User: My starting design is an antibody Fv against an Ig-like C2-type domain of UNC-89, a muscle M-line assembly protein of Caenorhabditis elegans. How does it sit?

Target: PKFITKIKDTKAKKGHSAVFECVVPDTKGVCCKWLKDGKEIELIARIRVQTRTGPEGHITQELVLDNVTPEDAGKYTCIVENTAGKDTCEATLT

Starting design: VH: EVTLKESGPALVKPTQTLTLTCTFSGFSLDNPGEGVGWIRQPPGKALEWLANIWGNDLKFYNPSLKNRLTISKDTSKNQVVLTMTNMDPVDTATYYCARLYRSKLDVWGQGTMVTVSS VL: DIQMTQSPSSLSASVGDRVTITCLASEDISNFVAWYQQKPGKAPKLLIYAADDLESGVPSRFSGSGSGTDYTLTISSLQPEDFATYYCQQDYRYPFTFGGGTKVEIK

The two are predicted to dock like this:
């Protein structure tokens, strides 16, 4: 799979929410993985990974962080993969 | 202005299934950052969280009640429905729904008392 | 599951008193704790979130503090409308869990 829309650099104030979103084609068997600073993100209650169907059936992948803290700043990576290959994109939260 | 109101039966017999509806206004469950939670409180006792549903249909349940709870939404009606199976007298409580905003339960309904007895 | 141990279970105080209520979490919850006020027959009302952030419309005599596993709600000068039951709640990990409550009564 290849990204149609990659995640973008985002700014968030302490206590507010940050959203990273990307769009991929609706391809069977696609897995999505999120990293922070190279490490897989622990999905605690304030951090959610979600998907939705967008225009033309494309799949939007979202990482939502509620109540951000200064420790949430850093580099975020979205990896999409199936048996045919993978694609990667990165963006920064400040 | 955000408001929520619980509705459902006041009396349920043991083993029956409870269905509660939360009707809300002032926000929408289309947003990824908003949701509805259900919390109960037995008379004179502490609060117990039951379930959350987020606008993208992501759901979380209290594992102590596993296999008894189902939460769903009807975005067009601004409603969330909680179903709890195999009711027992210990499940007698006031049941609340509340808005989930940035993972906070910031606005609560007035609650509805559900009594489980023969 | 994260257990929230709230103390005291009840206290008696006079108008104007400084009141302190404590919650101990069974593991580090990184300040993801909320405090609620509940009056008899009413729904809980959110007072404090993220350990020390005051919800909009809540009087400044309420404050939260703490870190790690130890958290505190303080009422700096108790008012007649503050006689209620108070609950802490962690929202760090599912399932959300509440403390057992602290009933604040008039002396």
């Amino acid at each position: 799979p290849k990204f149609i829309t990659k995640i973008k650099d985002t700014k968030a104030k302490k206590g507010h929410s940050a959203v990273f979103e990307c769009v991929v084609p609706d391809t069977k068997g696609v897995c999505c993985k999120w990293l922070k600073d190279g490490k897989e993100i622990e999905l605690i209650a304030r951090i959610r990974v979600q998907t939705r169907t967008g225009p033309e059936g494309h799949i939007t992948q979202e990482l939502v962080l509620d109540n951000v803290t200064p420790e949430d700043a850093g580099k975020y990576t979205c990896i999409v993969e199936n048996t045919a290959g993978k694609d990667t994109c990165e963006a920064t939260l400040t | 202005e955000v408001t929520l109101k619980e509705s459902g039966p006041a009396l349920v017999k043991p083993t029956q299934t409870l269905t509660l509806t939360c009707t809300f206004s002032g926000f929408s469950l289309d947003n990824p950052g908003e949701g509805v939670g259900w919390i109960r409180q037995p008379p004179g006792k502490a609060l117990e969280w039951l379930a959350n549903i987020w606008g993208n249909d992501l759901k979380f349940y209290n594992p102590s009640l596993k296999n008894r709870l189902t939460i769903s939404k009807d975005t067009s009606k601004n409603q969330v429905v909680l179903t709890m199976t195999n009711m027992d007298p210990v499940d007698t409580a006031t049941y609340y729904c509340a808005r989930l905003y940035r993972s906070k339960l910031d606005v609560w309904g007035q609650g509805t008392m559900v009594t489980v007895s023969s | 599951d994260i257990q929230m141990t709230q103390s005291p279970s009840s206290l008696s105080a006079s108008v104007g008193d400084r009141v302190t209520i404590t919650c101990l979490a069974s593991e580090d919850i990184s300040n993801f704790v909320a405090w609620y006020q509940q009056k008899p027959g009413k729904a809980p009302k959110l007072l404090i979130y993220a350990a020390d952030d005051l919800e909009s419309g809540v009087p400044s005599r309420f404050s939260g503090s703490g870190s790690g596993t130890d958290y505190t709600l303080t009422i700096s000068s108790l008012q007649p409308e503050d006689f209620a039951t108070y609950y802490c709640q962690q929202d760090y990990r599912y399932p959300f869990t509440f403390g057992g409550g602290t009933k604040v009564e008039i002396k």

Reply: The structures are modelled, so read every effect on binding as a prediction. Numbering is sequential along each chain.

On the heavy chain (HC), W54 and L58 lie against target R48, which also hydrogen-bonds to the HC P32 backbone. HC N56 meets target Q50, while HC R102 and S103 reach target H16, D66 and N67. On the light chain (LC), F32, Y92, R93, Y94 and F96 cover target loop residues E42, I44, A45 and R46.

User: Does W to L at HC position 54, replacing the ring on target R48, give a stronger partner than this parent?

Reply: No, a far weaker one is predicted. The mutant has no reliable pose, suggesting that leucine cannot replace a flat ring against arginine.

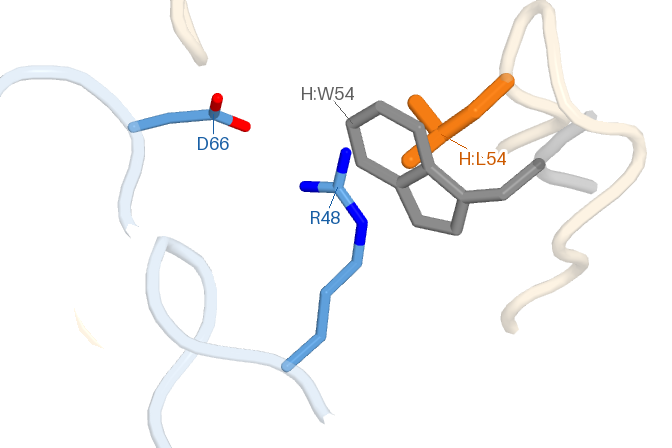
W to L at HC 54 near target R48 and D66, with the old side chain gray, the new orange and the target blue. The close-ups each come from a single predicted structure, whose polar contacts are dashed; the discussion ignores those that don't recur across predictions.

User: LC F96 touches target A45. Does F to I there bind more tightly than the parent?

Reply: No, about as tightly in the model. Isoleucine makes no lasting target contact, while HC R102 gains a hydrogen bond to target H16 and HC S103 settles against target D66. This ring seems dispensable.

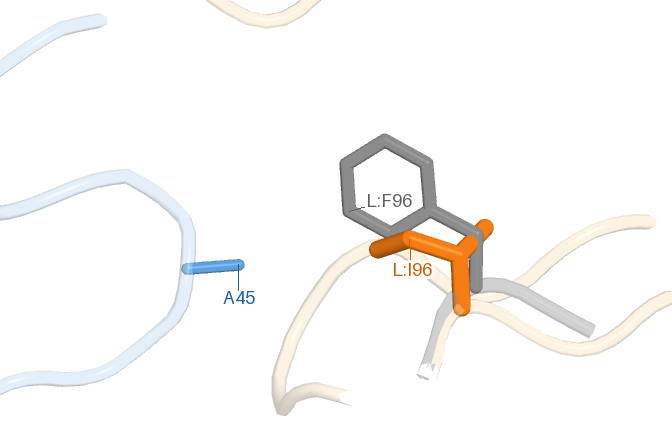
F to I at LC 96, with target A45.

User: LC Y94 also rests on target A45. What happens with Y to M there?

Reply: Predicted binding deteriorates sharply. No dependable pose emerges, perhaps because flexible methionine cannot support the target loop as tyrosine does.

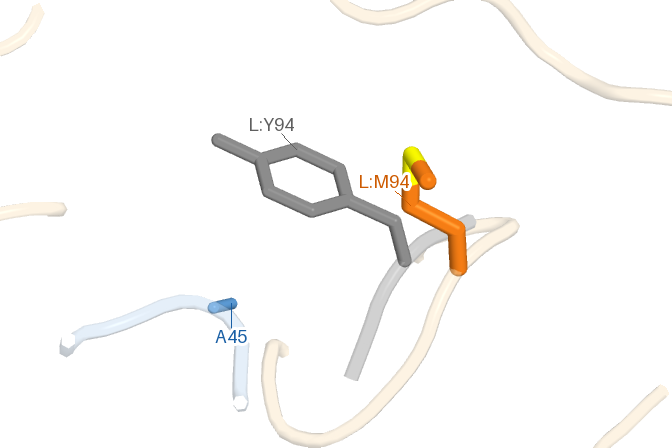
Y to M at LC 94, overlaid on the parent's pose beside target A45.

User: HC G33 only grazes target R48. Is binding preserved, improved or reduced after G to V?

Reply: Greatly improved in the prediction, making this the new parent. Valine contacts target S17, HC P32 gains target V19 and V64, and HC N56 adds a backbone hydrogen bond to target Q50. The small branched side chain probably fills a gap.

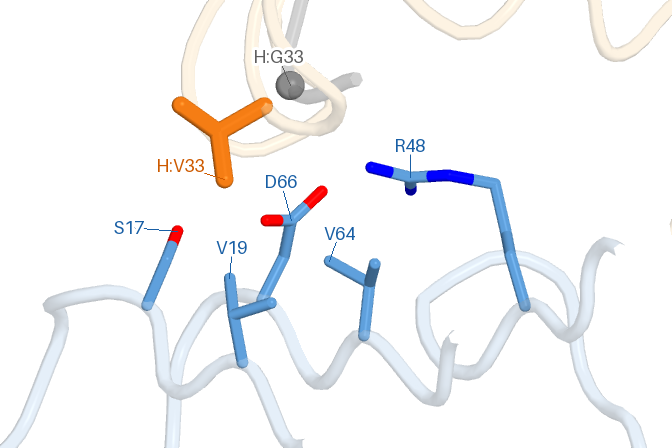
G to V at HC 33, amid target S17, V19, R48, V64 and D66.

User: LC F32 leans on target R46. Does F to E there tighten or loosen the complex?

Reply: Neither; modelled binding is essentially unchanged. Glutamate forms a salt bridge with target R46, apparently an even trade for the ring's packing. The parent stays.

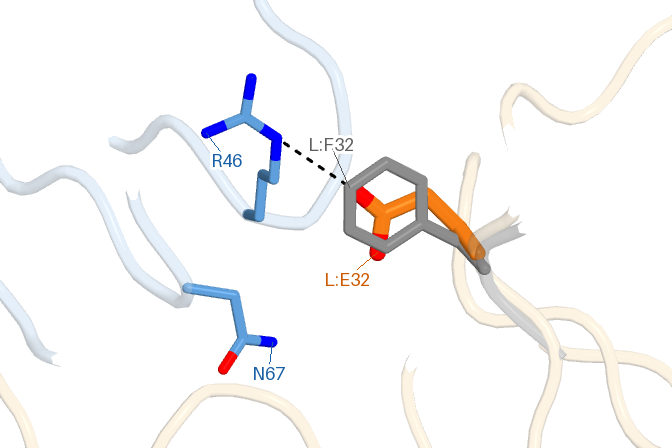
F to E at LC 32, near target R46 and N67.

User: HC W54 contacts target R48, and HC R102 hydrogen-bonds to target H16 and N67. Is W to D at 54 with R to T at 102 an improvement?

Reply: No, it's a predicted step backward. Aspartate pairs with target R48 and threonine reaches target S17, D66 and N67, but HC P32, N56 and S103 each lose a contact. Losing the ring may matter, though the two effects cannot be separated.

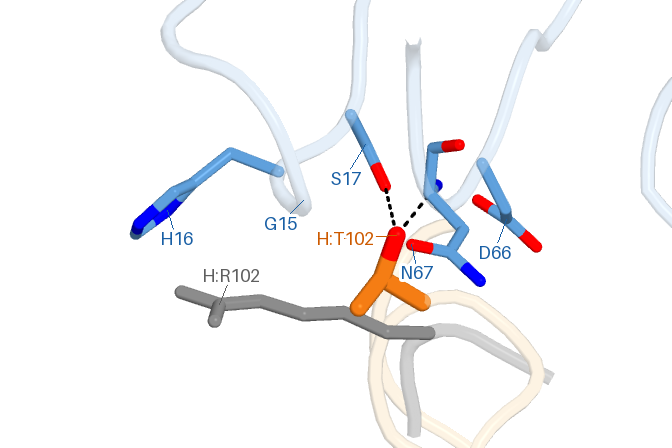
R to T at HC 102, with target G15, H16, S17, D66 and N67.

User: Does W to E at HC position 54 alone, facing target R48, make a stronger partner?

Reply: No, a much weaker one is expected. The model finds no convincing placement, so an opposite charge appears to be no substitute for the ring.

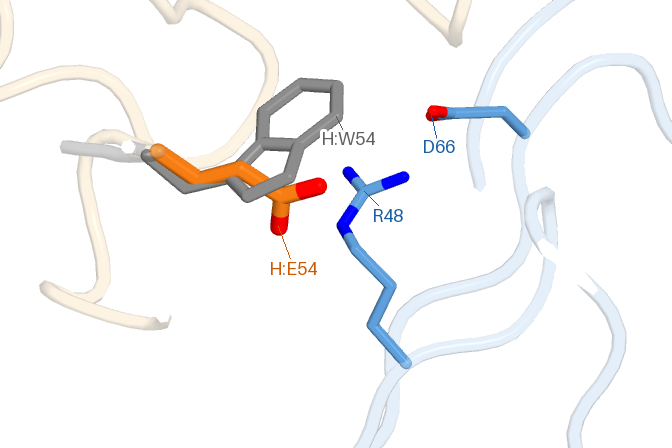
W to E at HC 54, overlaid on the parent's pose near target R48 and D66.

User: Does W to F at HC position 54, against that same arginine, bind more tightly?

Reply: No, just about as tightly, by prediction. Phenylalanine keeps the contact with target R48, although LC F96 leaves target A45. An aromatic face is probably what counts, since it suits arginine's flat, positive guanidinium group.

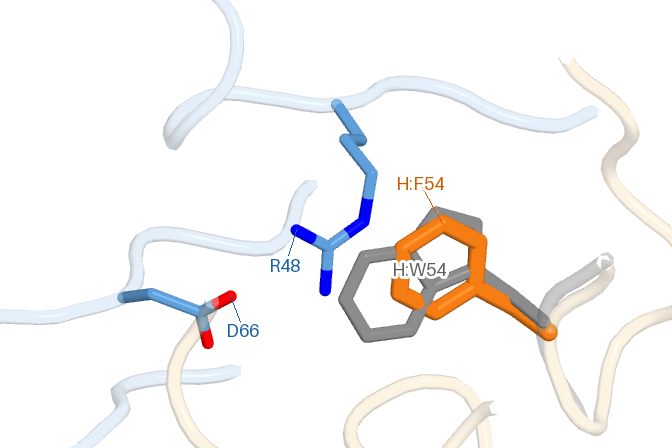
W to F at HC 54, beside target R48 and D66.

User: In this parent HC F60 also touches target R48. What does F to Y there do?

Reply: Computed binding stays about level. Tyrosine holds the same contact, and its hydroxyl seems to add little.

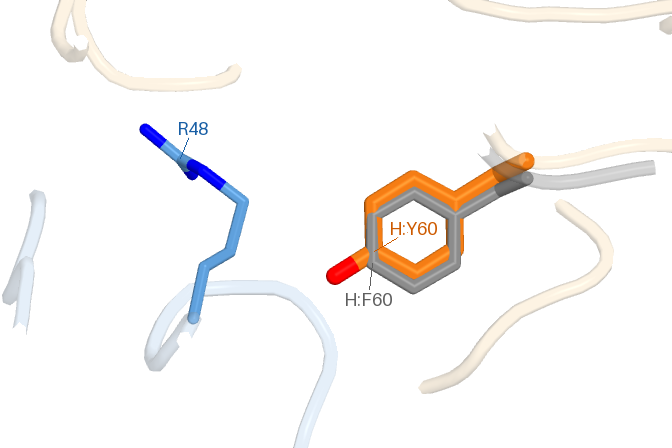
F to Y at HC 60, with target R48.

User: HC N56 hydrogen-bonds to target Q50 and E62, and LC F32 lies on target R46. How does binding fare after N to F at HC 56 plus F to L at LC 32?

Reply: It is improved in the model, and both mutations enter the parent. Phenylalanine rests against target R52 and E62, and leucine retains target R46. HC R102 gains target D66, while HC V33 and F60 lose target S17 and R48, respectively. The ring may cover the strands better, but neither mutation is tested alone.

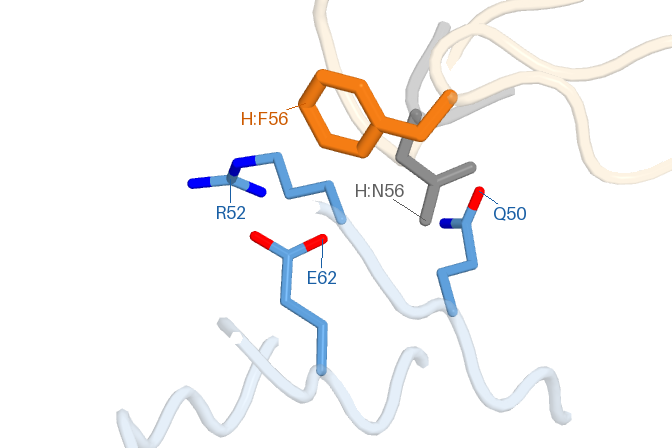
N to F at HC 56, near target Q50, R52 and E62.

User: HC W54 still meets target R48. Does W to F tighten or loosen this parent's complex?

Reply: Neither; predicted binding holds. Phenylalanine again covers target R48, and HC V33 and F60 recover their contacts. That perhaps offsets HC R102 losing target D66 and HC S103 losing its hydrogen bond to target R48.

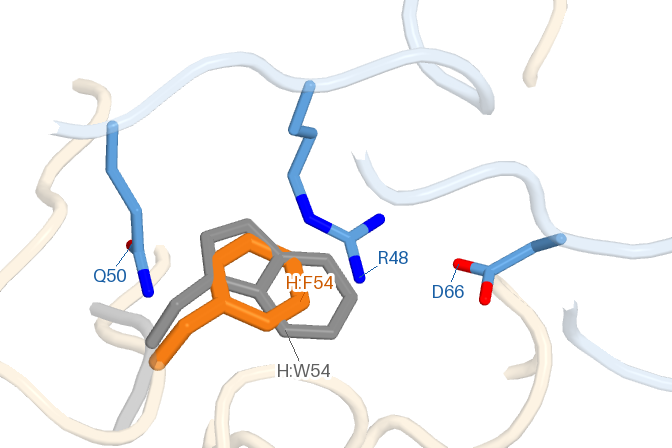
W to F at HC 54, with target R48, Q50 and D66.

User: Is W to F at HC 54 with F to L at LC 96, changing the rings on target R48 and A45, an improvement?

Reply: No, it's computed to be on par. Phenylalanine holds target R48, while leucine only brushes target A45. HC V33 and F60 regain contacts as HC R102 sheds some, again a plausible trade. Neither mutation is kept.

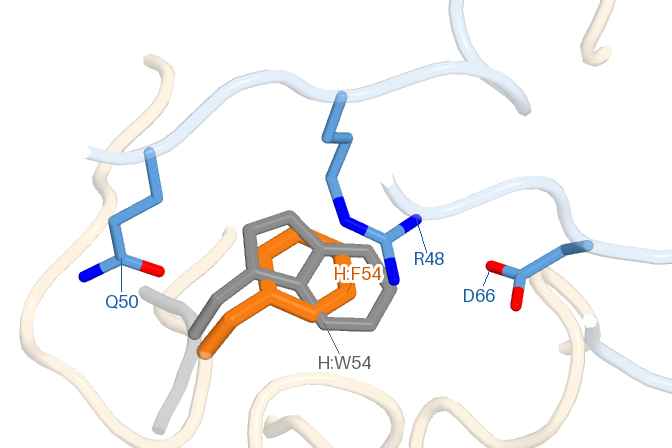
W to F at HC 54, alongside target R48, Q50 and D66.

User: Does Y to I at LC position 94, on target A45, give a stronger partner?

Reply: No, a weaker one in the model. Isoleucine fails to hold the target consistently. As with methionine, hydrophobicity seems insufficient without tyrosine's shape or hydroxyl.

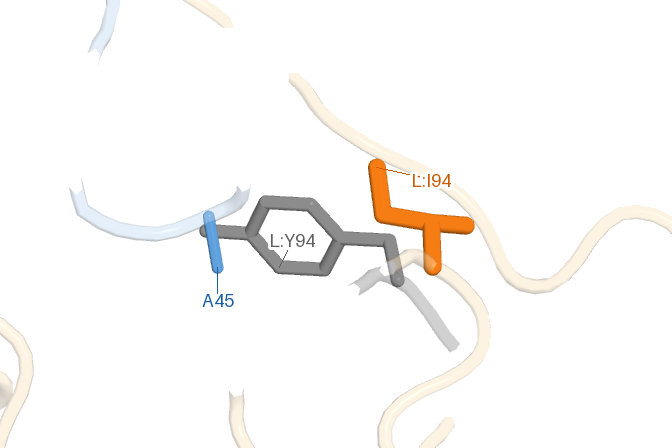
Y to I at LC 94, beside target A45.

User: HC G55 has no stable target contact. Does G to K there bind more tightly?

Reply: Yes, more tightly by prediction, and this becomes the parent. Lysine lies against target E62 and forms a salt bridge with it. HC F56 gains target T51 and T60, and HC V33 regains target S17, though HC P32 loses target E62 and V64. Reaching a complementary charge likely helps.

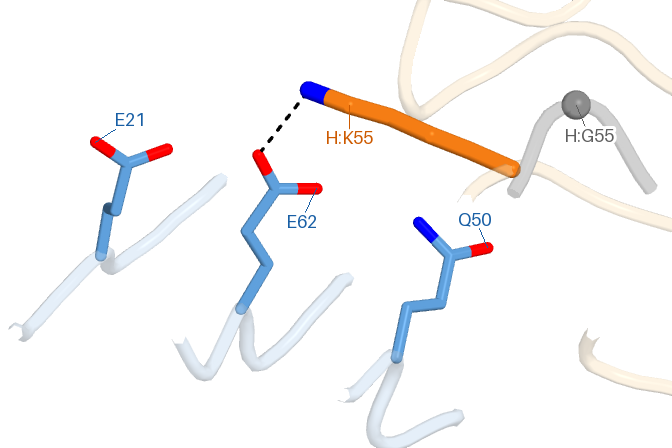
G to K at HC 55, near target E21, Q50 and E62.

User: LC Y92 touches target I44 and bonds backbone to backbone with target A45. What happens with Y to R?

Reply: Binding is expected to stay level. The packing goes but the hydrogen bond survives, suggesting that the backbone matters more here.

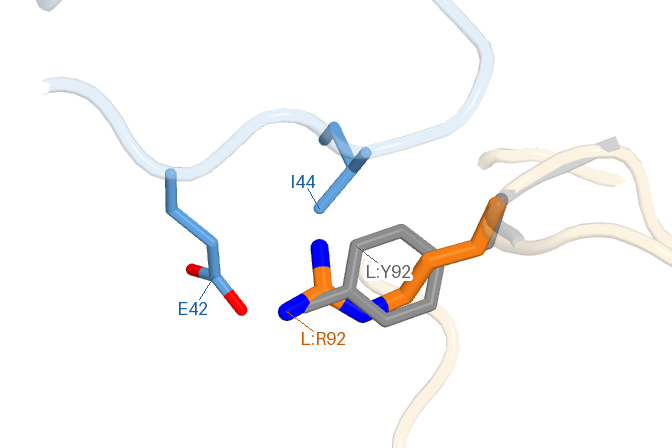
Y to R at LC 92, with target E42 and I44.

User: HC V33 contacts target S17, and LC Y94 target A45. Is binding preserved, improved or reduced after V to L at HC 33 plus Y to V at LC 94?

Reply: Greatly reduced in the model. Leucine keeps target S17, but valine loses target A45 and HC P32 loses its backbone hydrogen bond to target Q50. Removing the tyrosine probably contributes, and leucine's bulk may too.

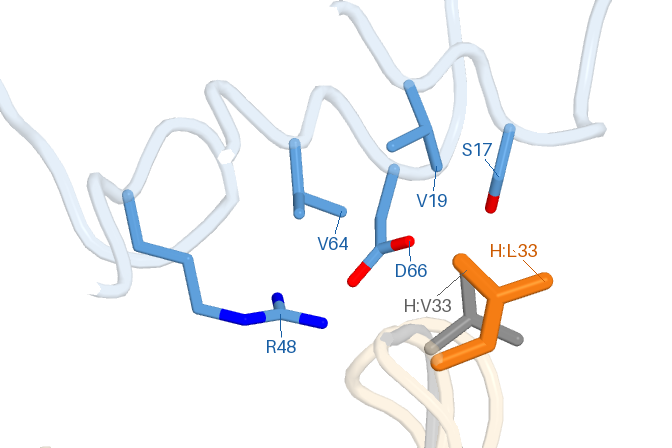
V to L at HC 33, amid target S17, V19, R48, V64 and D66.

User: HC V33 meets target S17, while HC F56 spans target Q50, T51, R52, T60 and E62. Is V to Q at 33 with F to T at 56 an improvement?

Reply: No, it's a large predicted step backward. Glutamine only skims the target, and threonine misses target T60 and E62. HC K55 loses its packing against target E62 and sits near the like-charged target R52. Lost packing and repulsion plausibly combine, with neither mutation isolated.

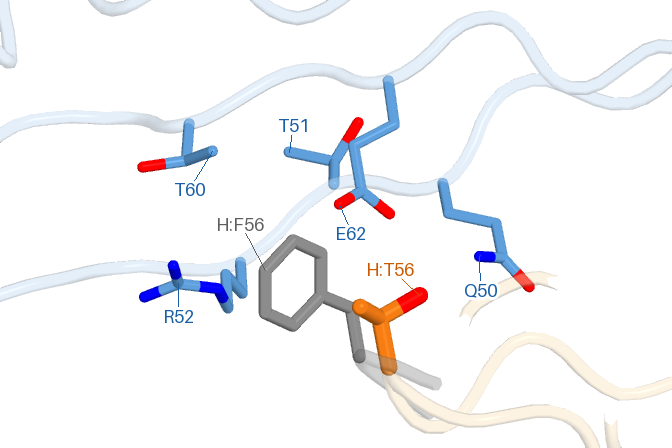
F to T at HC 56, with target Q50, T51, R52, T60 and E62.

User: Which design comes out best, and what does this target want?

Reply: The best carries G to V at HC 33, G to K at HC 55, N to F at HC 56 and F to L at LC 32. It has a confidently modelled interface and is predicted to bind far better than the start.

Final design: VH: EVTLKESGPALVKPTQTLTLTCTFSGFSLDNPVEGVGWIRQPPGKALEWLANIWKFDLKFYNPSLKNRLTISKDTSKNQVVLTMTNMDPVDTATYYCARLYRSKLDVWGQGTMVTVSS VL: DIQMTQSPSSLSASVGDRVTITCLASEDISNLVAWYQQKPGKAPKLLIYAADDLESGVPSRFSGSGSGTDYTLTISSLQPEDFATYYCQQDYRYPFTFGGGTKVEIK

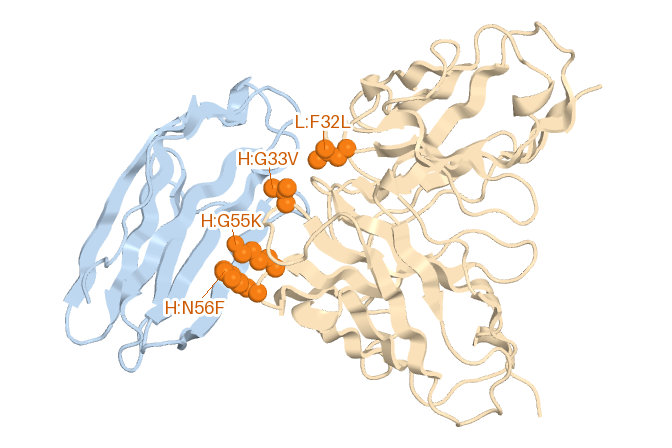
The final complex, with the target pale blue, the binder pale orange and the changed side chains as orange spheres.

The predictions favor two anchors: tryptophan or phenylalanine at HC 54 against target R48, and tyrosine at LC 94 against target A45. Along the target's strands they favor compact valine at HC 33 by target S17 and lysine at HC 55 opposite target E62. A broad ring at HC 56 also looks useful, though that evidence comes from paired mutations.

LC 32, 92 and 96 and HC 60 appear to tolerate the substitutions tried. The predictions argue against aliphatic replacements for either anchor, against an acid at HC 54 despite the neighbouring arginine, and against making HC 33 and 56 polar together.